Researcher: The target is a gas vesicle protein from Streptomyces.

Target sequence: MGHDRRRNAAVRTAAVALAARLAELTGIAPRITDEPHAVRIEADVTDAALRRWTELLAVLERGTDYGVTNAPSGQVAWMRIESPRRGPRL

Starting nanobody sequence: EVQLVESGGGLVQPGGSLTLSCAASGFTVSFFMMAWYRQAPGKKRELVAGIDIGGRTIYMDSVKGRFTISRDNAKNSVYLQMNSLRAEDTAVYYCAAFREPPPNLPTLLSYWGQGTLVTVSS

In silico complex, binder last:
């Protein structure tokens, strides 16, 4: 329990920092969704983000996985940050 | 004069493959972020795949694992390998180039090709 809580807290802290960076790049607050072993962050691909495309991709690449989806409002970039794998102490 | 010319579109059956090519002239692709967009009738243009100057890629979810974007700086060209094609991939595909402006300029420099039609049907 304590180890899982610390790992979840670390993932949340990293996700908050990355979301703040995405908000700066896009000009819009991203959406953060908790998952059992991961955090998902979704950010609109705005014109502001396109002007800093290299920085946007550099942030997304720090996730375990990332991509783009279509939404009625336009393209949405997403990233997923998985908790580090820690099985039983082996 | 700046030009992006797409080629390689055509009619293909579901499950088939196509390779789209984009030849650039009037500028050097290695200094630009390159992307493929597509537009189906009645729909908005959507980003399919992108590749930045450092070679990082991004894909829309519905094509990830099926499409691969690549760049050949020596040939000043960008490619989209499309595998496992589906009817919903039917669209006009556009090559686009973007250059990040200096911090003190607000406008994104973008160049677009004329498009190449991909039709996926039985």
């Amino acid at each position: 329990m304590g180890h899982d809580r610390r790992r979840n807290a670390a993932v949340r802290t990293a996700a908050v920092a990355l979301a703040a960076r995405l908000a700066e790049l896009t000009g819009i607050a991203p959406r953060i969704t908790d998952e059992p072993h991961a955090v998902r962050i979704e950010a609109d691909v705005t014109d502001a983000a396109l002007r800093r495309w290299t920085e946007l991709l550099a942030v997304l690449e720090r996730g375990t996985d990332y991509g783009v989806t279509n939404a009625p409002s336009g393209q949405v970039a997403w990233m997923r940050i998985e908790s580090p794998r820690r099985g039983p102490r082996l | 004069e700046v030009q992006l010319v797409e080629s390689g579109g055509g009619l293909v059956q579901p499950g088939g493959s196509l390779t789209l090519s984009c030849a650039a002239s009037g500028f050097t692709v290695s200094f630009f972020m390159m992307a493929w967009y597509r537009q189906a009738p009645g729909k908005k243009r959507e980003l399919v795949a992108g590749i930045d100057i450092g070679g990082r890629t991004i894909y829309m979810d519905s094509v990830k694992g099926r499409f691969t974007i690549s760049r050949d700086n020596a040939k000043n060209s960008v490619y989209l390998q499309m595998n496992s094609l589906r009817a919903e991939d039917t669209a006009v595909y556009y090559c686009a180039a973007f250059r990040e402006p200096p911090p003190n300029l607000p406008t994104l420099l973008s160049y677009w090709g004329q498009g190449t039609l991909v039709t996926v049907s039985s």

Modeller: All structures and binding effects here are computed predictions, not experimental measurements.

Researcher: Numbering each chain sequentially, what does the binder mutation I58V do in CDR2?

Modeller: Ile58 nestles against target Trp53, Leu57, Tyr66, Gly67 and Val68, where helix meets strand. The variant underperforms in silico, so the starting design stays the parent. Valine misses target Val68, and binder Glu100 loses a hydrogen bond to the backbone of target Trp53. One carbon shorter, valine probably underfills this hydrophobic patch.

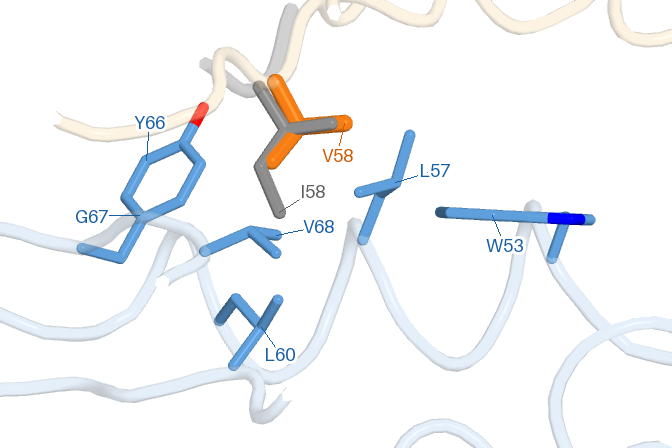
I58V near target Trp53, Leu57 and Val68, with the old side chain gray, the new one orange and target residues blue. Each close-up shows one of several predicted models, with close polar atoms joined by dashes; the text follows the consensus of the predictions, so the two can differ.

Researcher: What about R56S in the same loop?

Modeller: Arg56 lies along Leu57 and Ala58 of the target helix and forms a salt bridge with its Glu61. The mutation is expected to reduce affinity and is dropped. Serine still touches Leu57 and hydrogen bonds to Glu61, but that apparently cannot replace arginine's charge and reach.

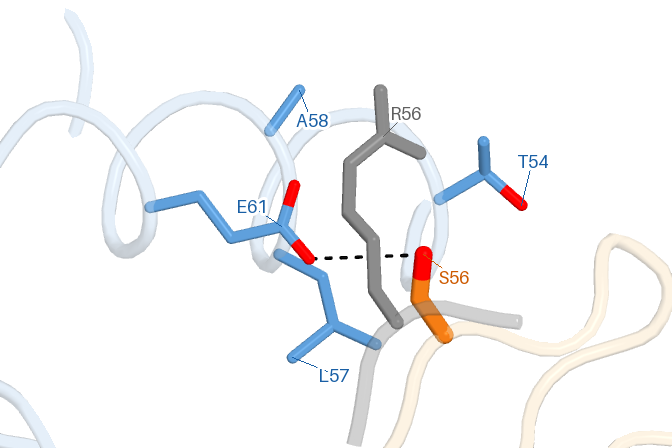
R56S beside target Leu57, Ala58 and Glu61.

Researcher: And R56F together with P101W in CDR3?

Modeller: Arg56 pairs with target Glu61, while Pro101 rests on target Arg51. This combination is predicted to be severely damaging. No reliable binding pose emerges. Lost charge or added aromatic bulk could be responsible, and the two mutations cannot be judged separately.

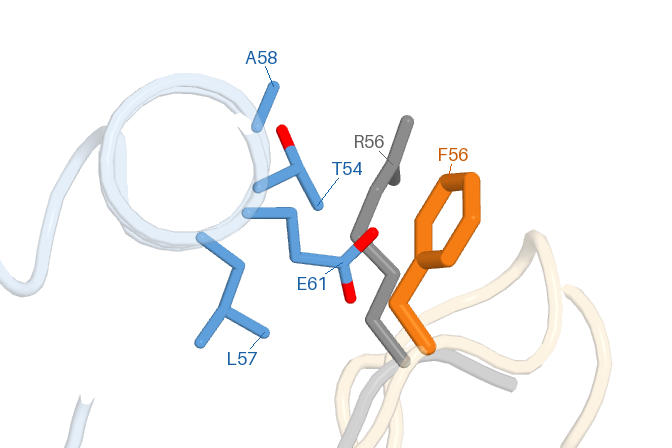
R56F with target Thr54, Leu57, Ala58 and Glu61.

Researcher: How does P101S fare alone?

Modeller: Pro101 touches only target Arg51. The serine variant outperforms the parent in silico and replaces it. Its backbone now hydrogen bonds to the backbone of Arg51, and neighbouring binder Glu100 gains contact with target Trp53 and Thr54. Unlike proline, serine has a backbone NH and more freedom to rotate, which may let the loop settle against the helix.

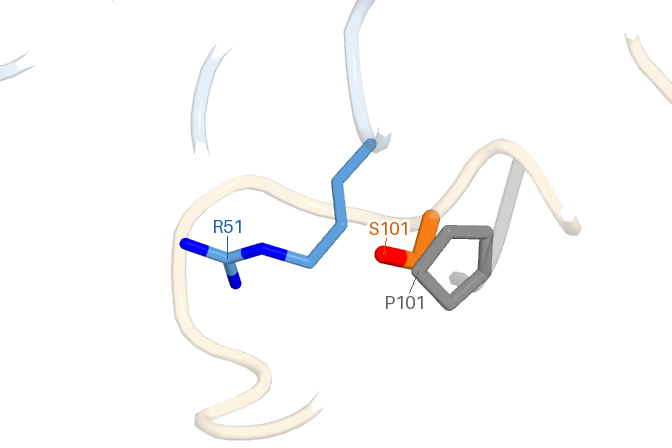
P101S next to target Arg51.

Researcher: With Ser101 carried forward, what comes of R56Y and R99H?

Modeller: Arg56 spans target Leu57, Ala58 and Glu61, whereas Arg99 in CDR3 has no stable partner on the target. The pair is expected to reduce affinity and is not kept. Tyrosine touches only Glu61, with no salt bridge, and His99 stays unengaged. The lost charge pairing is a plausible cause, though His99 could affect loop shape.

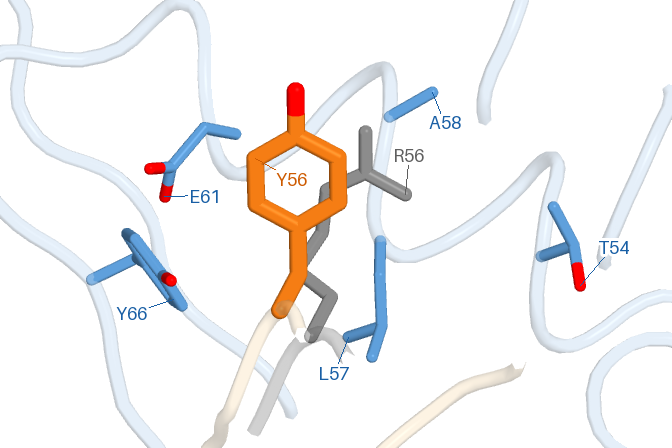
R56Y near target Leu57, Glu61 and Tyr66.

Researcher: What happens with P106G in CDR3?

Modeller: In this parent, Pro106 only grazes target Arg51. Glycine is predicted to be tolerated, with no clear change, so the parent keeps proline. The glycine backbone hydrogen bonds to Arg51, a gain perhaps offset by the cost of ordering a more flexible loop.

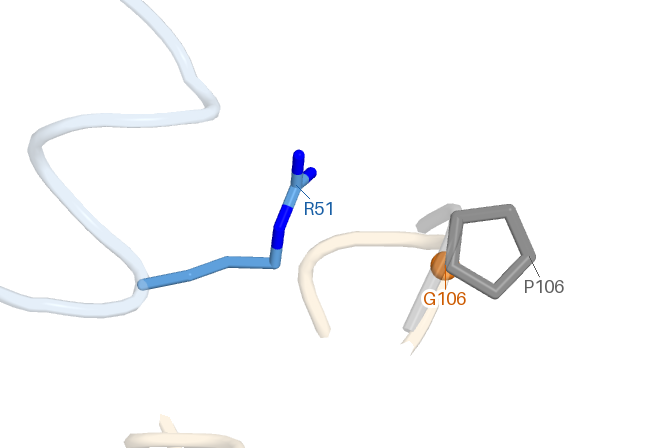
P106G alongside target Arg51.

Researcher: Suppose D52R in CDR2 comes with L108V in CDR3.

Modeller: Binder Asp52 sits against target Thr54 and Leu57, and Leu108 against target Leu50 and Arg51. In silico, this variant underperforms by a wide margin. Its placement is too uncertain to read contacts from. Arginine may crowd the helix and valine may fall short of it, but neither effect is isolated.

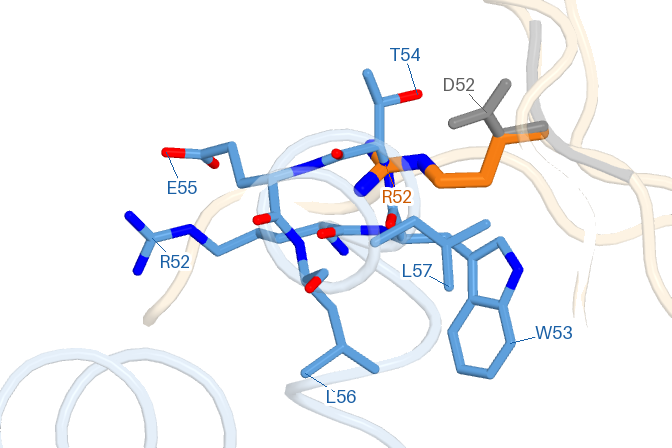
D52R laid onto the parent's pose, near target Trp53, Thr54 and Leu57.

Researcher: What about D52S with P103D?

Modeller: Binder Asp52 meets target Thr54 and Leu57, while Pro103 in CDR3 leans on target Arg52. Together the mutations are expected to reduce affinity sharply. Serine only skims Thr54 and Leu57, and Asp103 makes no lasting contact. Loosening two loops at once may explain the size of the drop.

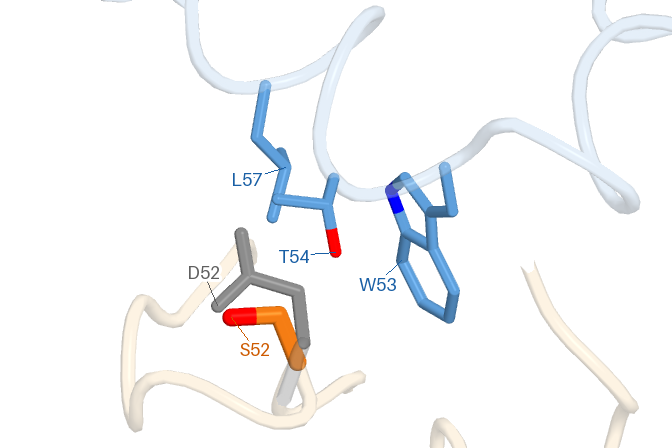
D52S facing target Trp53, Thr54 and Leu57.

Researcher: How do E100R and S101R work out in CDR3?

Modeller: Glu100 contacts target Arg51, Trp53 and Thr54, hydrogen bonding to the threonine, and Ser101 makes the backbone bond to Arg51. The double mutation is predicted to be highly damaging. It yields no dependable pose. Two new positive charges near target Arg51 and Arg52 suggest repulsion, although bulk could matter too.

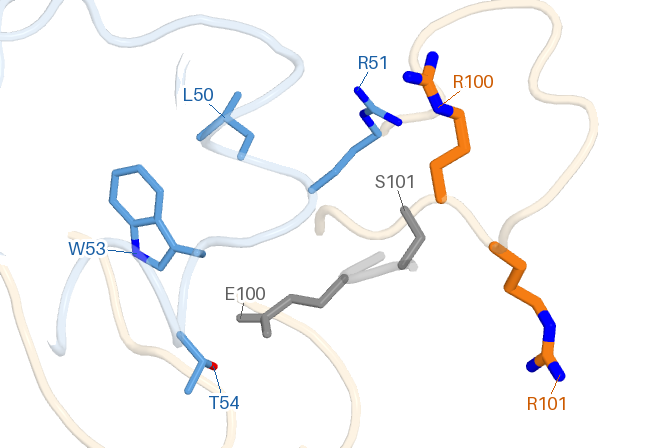
E100R and S101R overlaid on the parent's pose, by target Arg51, Trp53 and Thr54.

Researcher: And the round combining T57W and L108N?

Modeller: Binder Thr57 in CDR2 hydrogen bonds through its backbone to target Tyr66, and Leu108 covers target Leu50 and Arg51. The result greatly underperforms the parent in silico. Tryptophan preserves the backbone bond, while asparagine keeps Arg51 but loses Leu50. A polar amide is probably a poor partner for that leucine, though the large tryptophan may contribute.

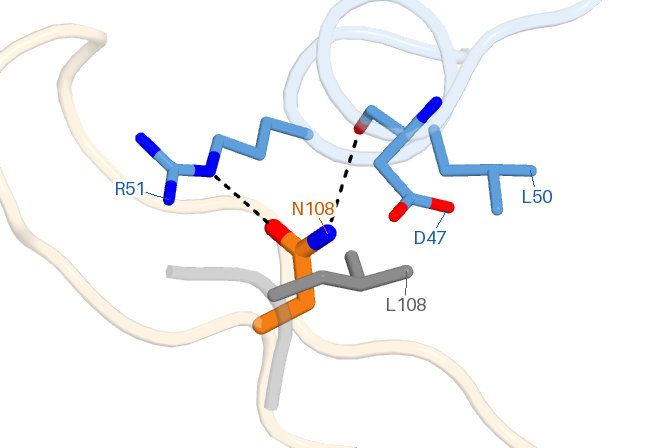
L108N among target Asp47, Leu50 and Arg51.

Researcher: What do two histidines, R56H and I58H, do?

Modeller: Arg56 supplies the salt bridge to target Glu61, and Ile58 fills the patch around target Trp53 and Tyr66. These mutations are expected to reduce affinity greatly. No trustworthy arrangement of the complex appears. Histidine is polar and mostly uncharged at neutral pH, so it probably mimics neither residue well.

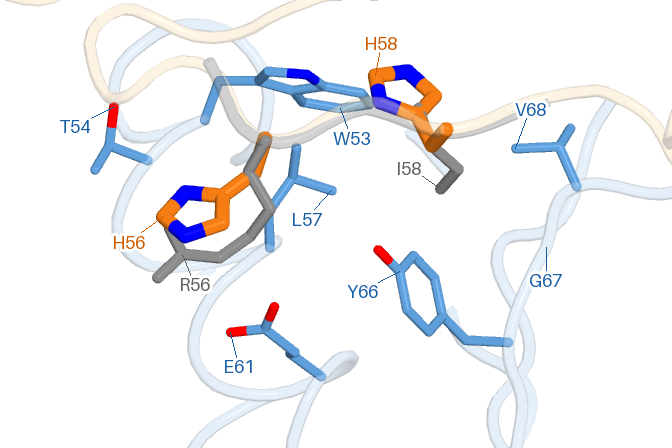
R56H and I58H placed on the parent's pose, with target Trp53, Leu57, Glu61 and Tyr66.

Researcher: What if R56Y is paired with T107V?

Modeller: Arg56 reaches target Leu57, Ala58 and Glu61, while Thr107 in CDR3 just brushes target Arg51. This pair is predicted to be very damaging. Tyrosine touches Leu57 and Glu61 without a salt bridge, Val107 remains marginal, and binder Glu100 loses contact with target Trp53. The missing charge likely matters, but the contacts don't clearly explain why the drop exceeds that of R56Y with R99H.

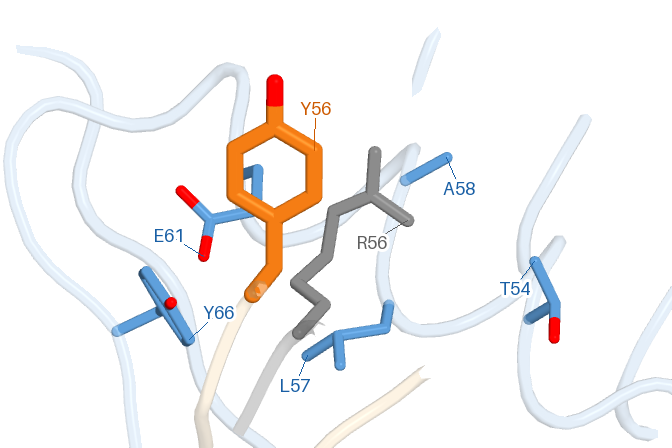
R56Y beside target Leu57, Ala58 and Glu61.

Researcher: How about G54D in CDR2 with N104P in CDR3?

Modeller: Neither Gly54 nor Asn104 of the binder touches the target consistently. The combination is predicted to be advantageous, and both mutations join Ser101 in the new parent. Asp54 lightly touches target Thr54, and Pro104 has no steady contact. Binder Glu100 even loses its hydrogen bonds to target Thr54 and its contact with target Trp53, so the contacts don't explain the gain. Proline might stiffen the loop, or aspartate might suit the nearby target arginines, but neither can be credited alone.

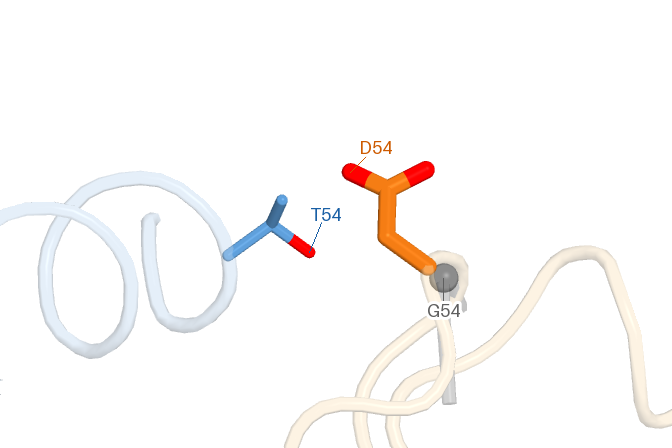
G54D in the binder, near target Thr54.

Researcher: From that parent, what follows from R56I and I58A?

Modeller: Arg56 still pairs with target Glu61, and Ile58 still bridges the target's helix and strand. The variant underperforms badly in silico. Its pose is unresolved. Removing a salt bridge while shrinking a central hydrophobic side chain probably leaves CDR2 with too little grip.

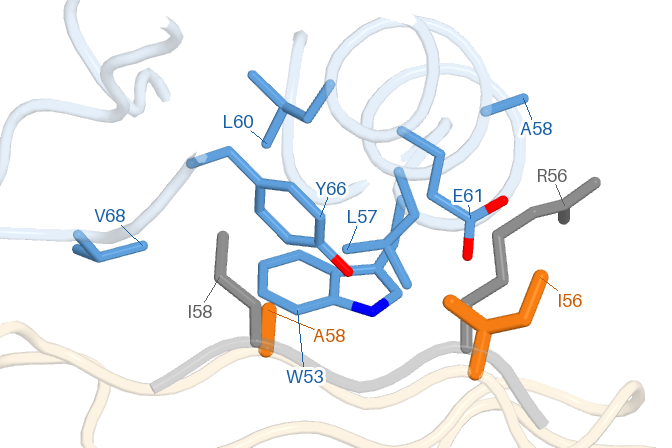
R56I and I58A amid target Trp53, Leu57, Glu61 and Val68.

Researcher: What does D52S do alongside Y59N, also in CDR2?

Modeller: Binder Asp52 contacts target Thr54 and Leu57, and Tyr59 shares a backbone hydrogen bond with target Val68. The pair is expected to reduce affinity, so the parent stands. Serine loses Leu57, while asparagine retains the backbone bond. Binder Ile53 also loses target Thr54, and framework contacts shift, with binder Leu47 trading its hydrogen bond to target Gln75 for simple contact. Both D52S variants suggest a looser fit on the helix, though neither isolates that mutation.

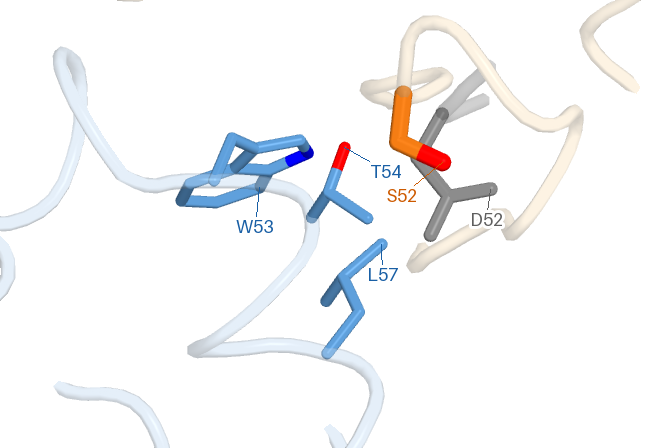
D52S near target Trp53, Thr54 and Leu57.

Researcher: And D52K by itself?

Modeller: The binder's Asp52 again starts against target Thr54 and Leu57. Lysine is predicted to be strongly damaging. As in the round with D52R, no convincing pose results. A long, positive side chain seems ill suited here, whether through size or charge.

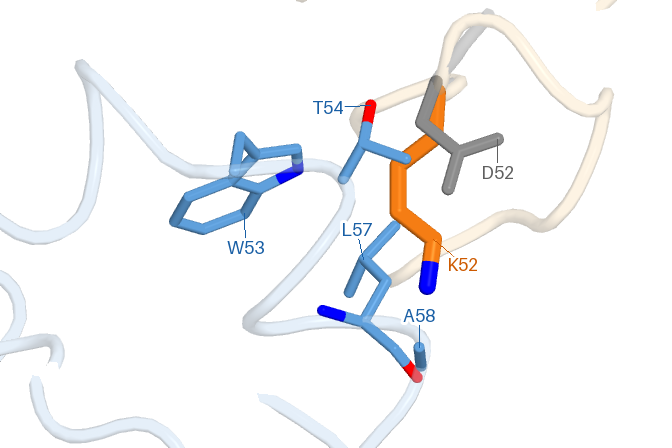
D52K superimposed on the parent's pose, with target Trp53, Thr54, Leu57 and Ala58.

Researcher: What does I58V do in the current parent?

Modeller: Ile58 touches target Trp53, Leu57, Tyr66, Gly67 and Val68, as before. Valine once more underperforms in silico and is left out. It again misses Val68, which supports the idea that isoleucine's extra carbon helps fill the site.

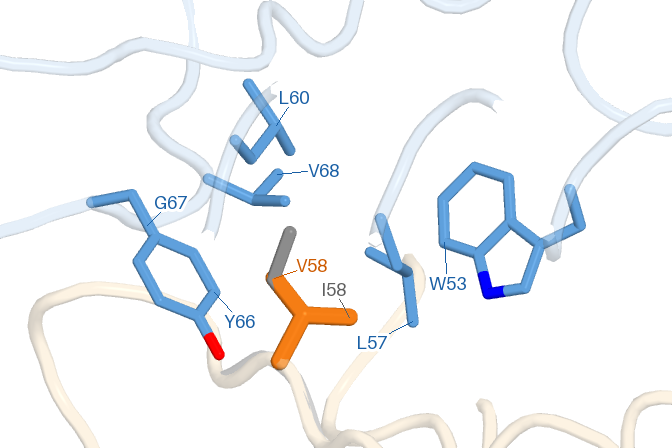
I58V surrounded by target Trp53, Leu57, Tyr66 and Val68.

Researcher: Which design comes out best overall?

Modeller: The one carrying P101S, G54D and N104P. It far outperforms the starting design in silico, with moderate confidence in its predicted interface.

Final sequence: EVQLVESGGGLVQPGGSLTLSCAASGFTVSFFMMAWYRQAPGKKRELVAGIDIDGRTIYMDSVKGRFTISRDNAKNSVYLQMNSLRAEDTAVYYCAAFRESPPPLPTLLSYWGQGTLVTVSS

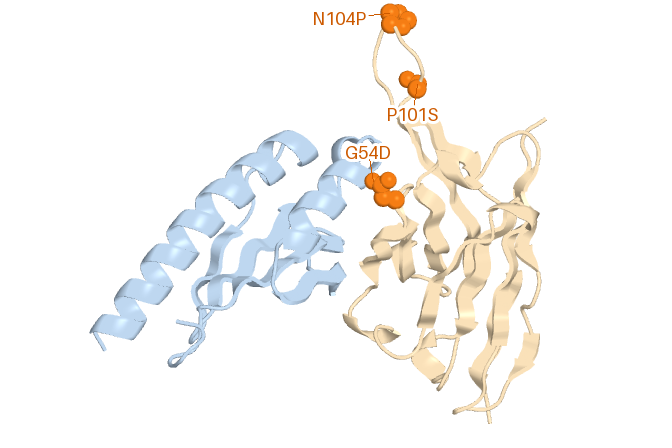
The final complex, with the target pale blue, the binder pale orange and side chains that differ from the start as orange spheres.

Researcher: So what does this target want from a binder?

Modeller: The predictions favor a CDR2 with isoleucine at 58 to fill the hydrophobic patch, arginine at 56 to pair with target Glu61, and a compact aspartate at 52 against the helix. Along the target strand, binder Thr57, Tyr59 and Asp61 make backbone hydrogen bonds, and binder Lys64 pairs with target Asp65, although the framework positions were never varied.

In CDR3, they favor serine at 101 and, less certainly, glutamate at 100 beside target Arg51 and leucine at 108 against target Leu50. Binder Asp54 and Pro104 are supported only as a pair. The predictions argue against shrinking binder Ile58, giving up Arg56, putting a long positive residue at 52, or placing arginines at both 100 and 101.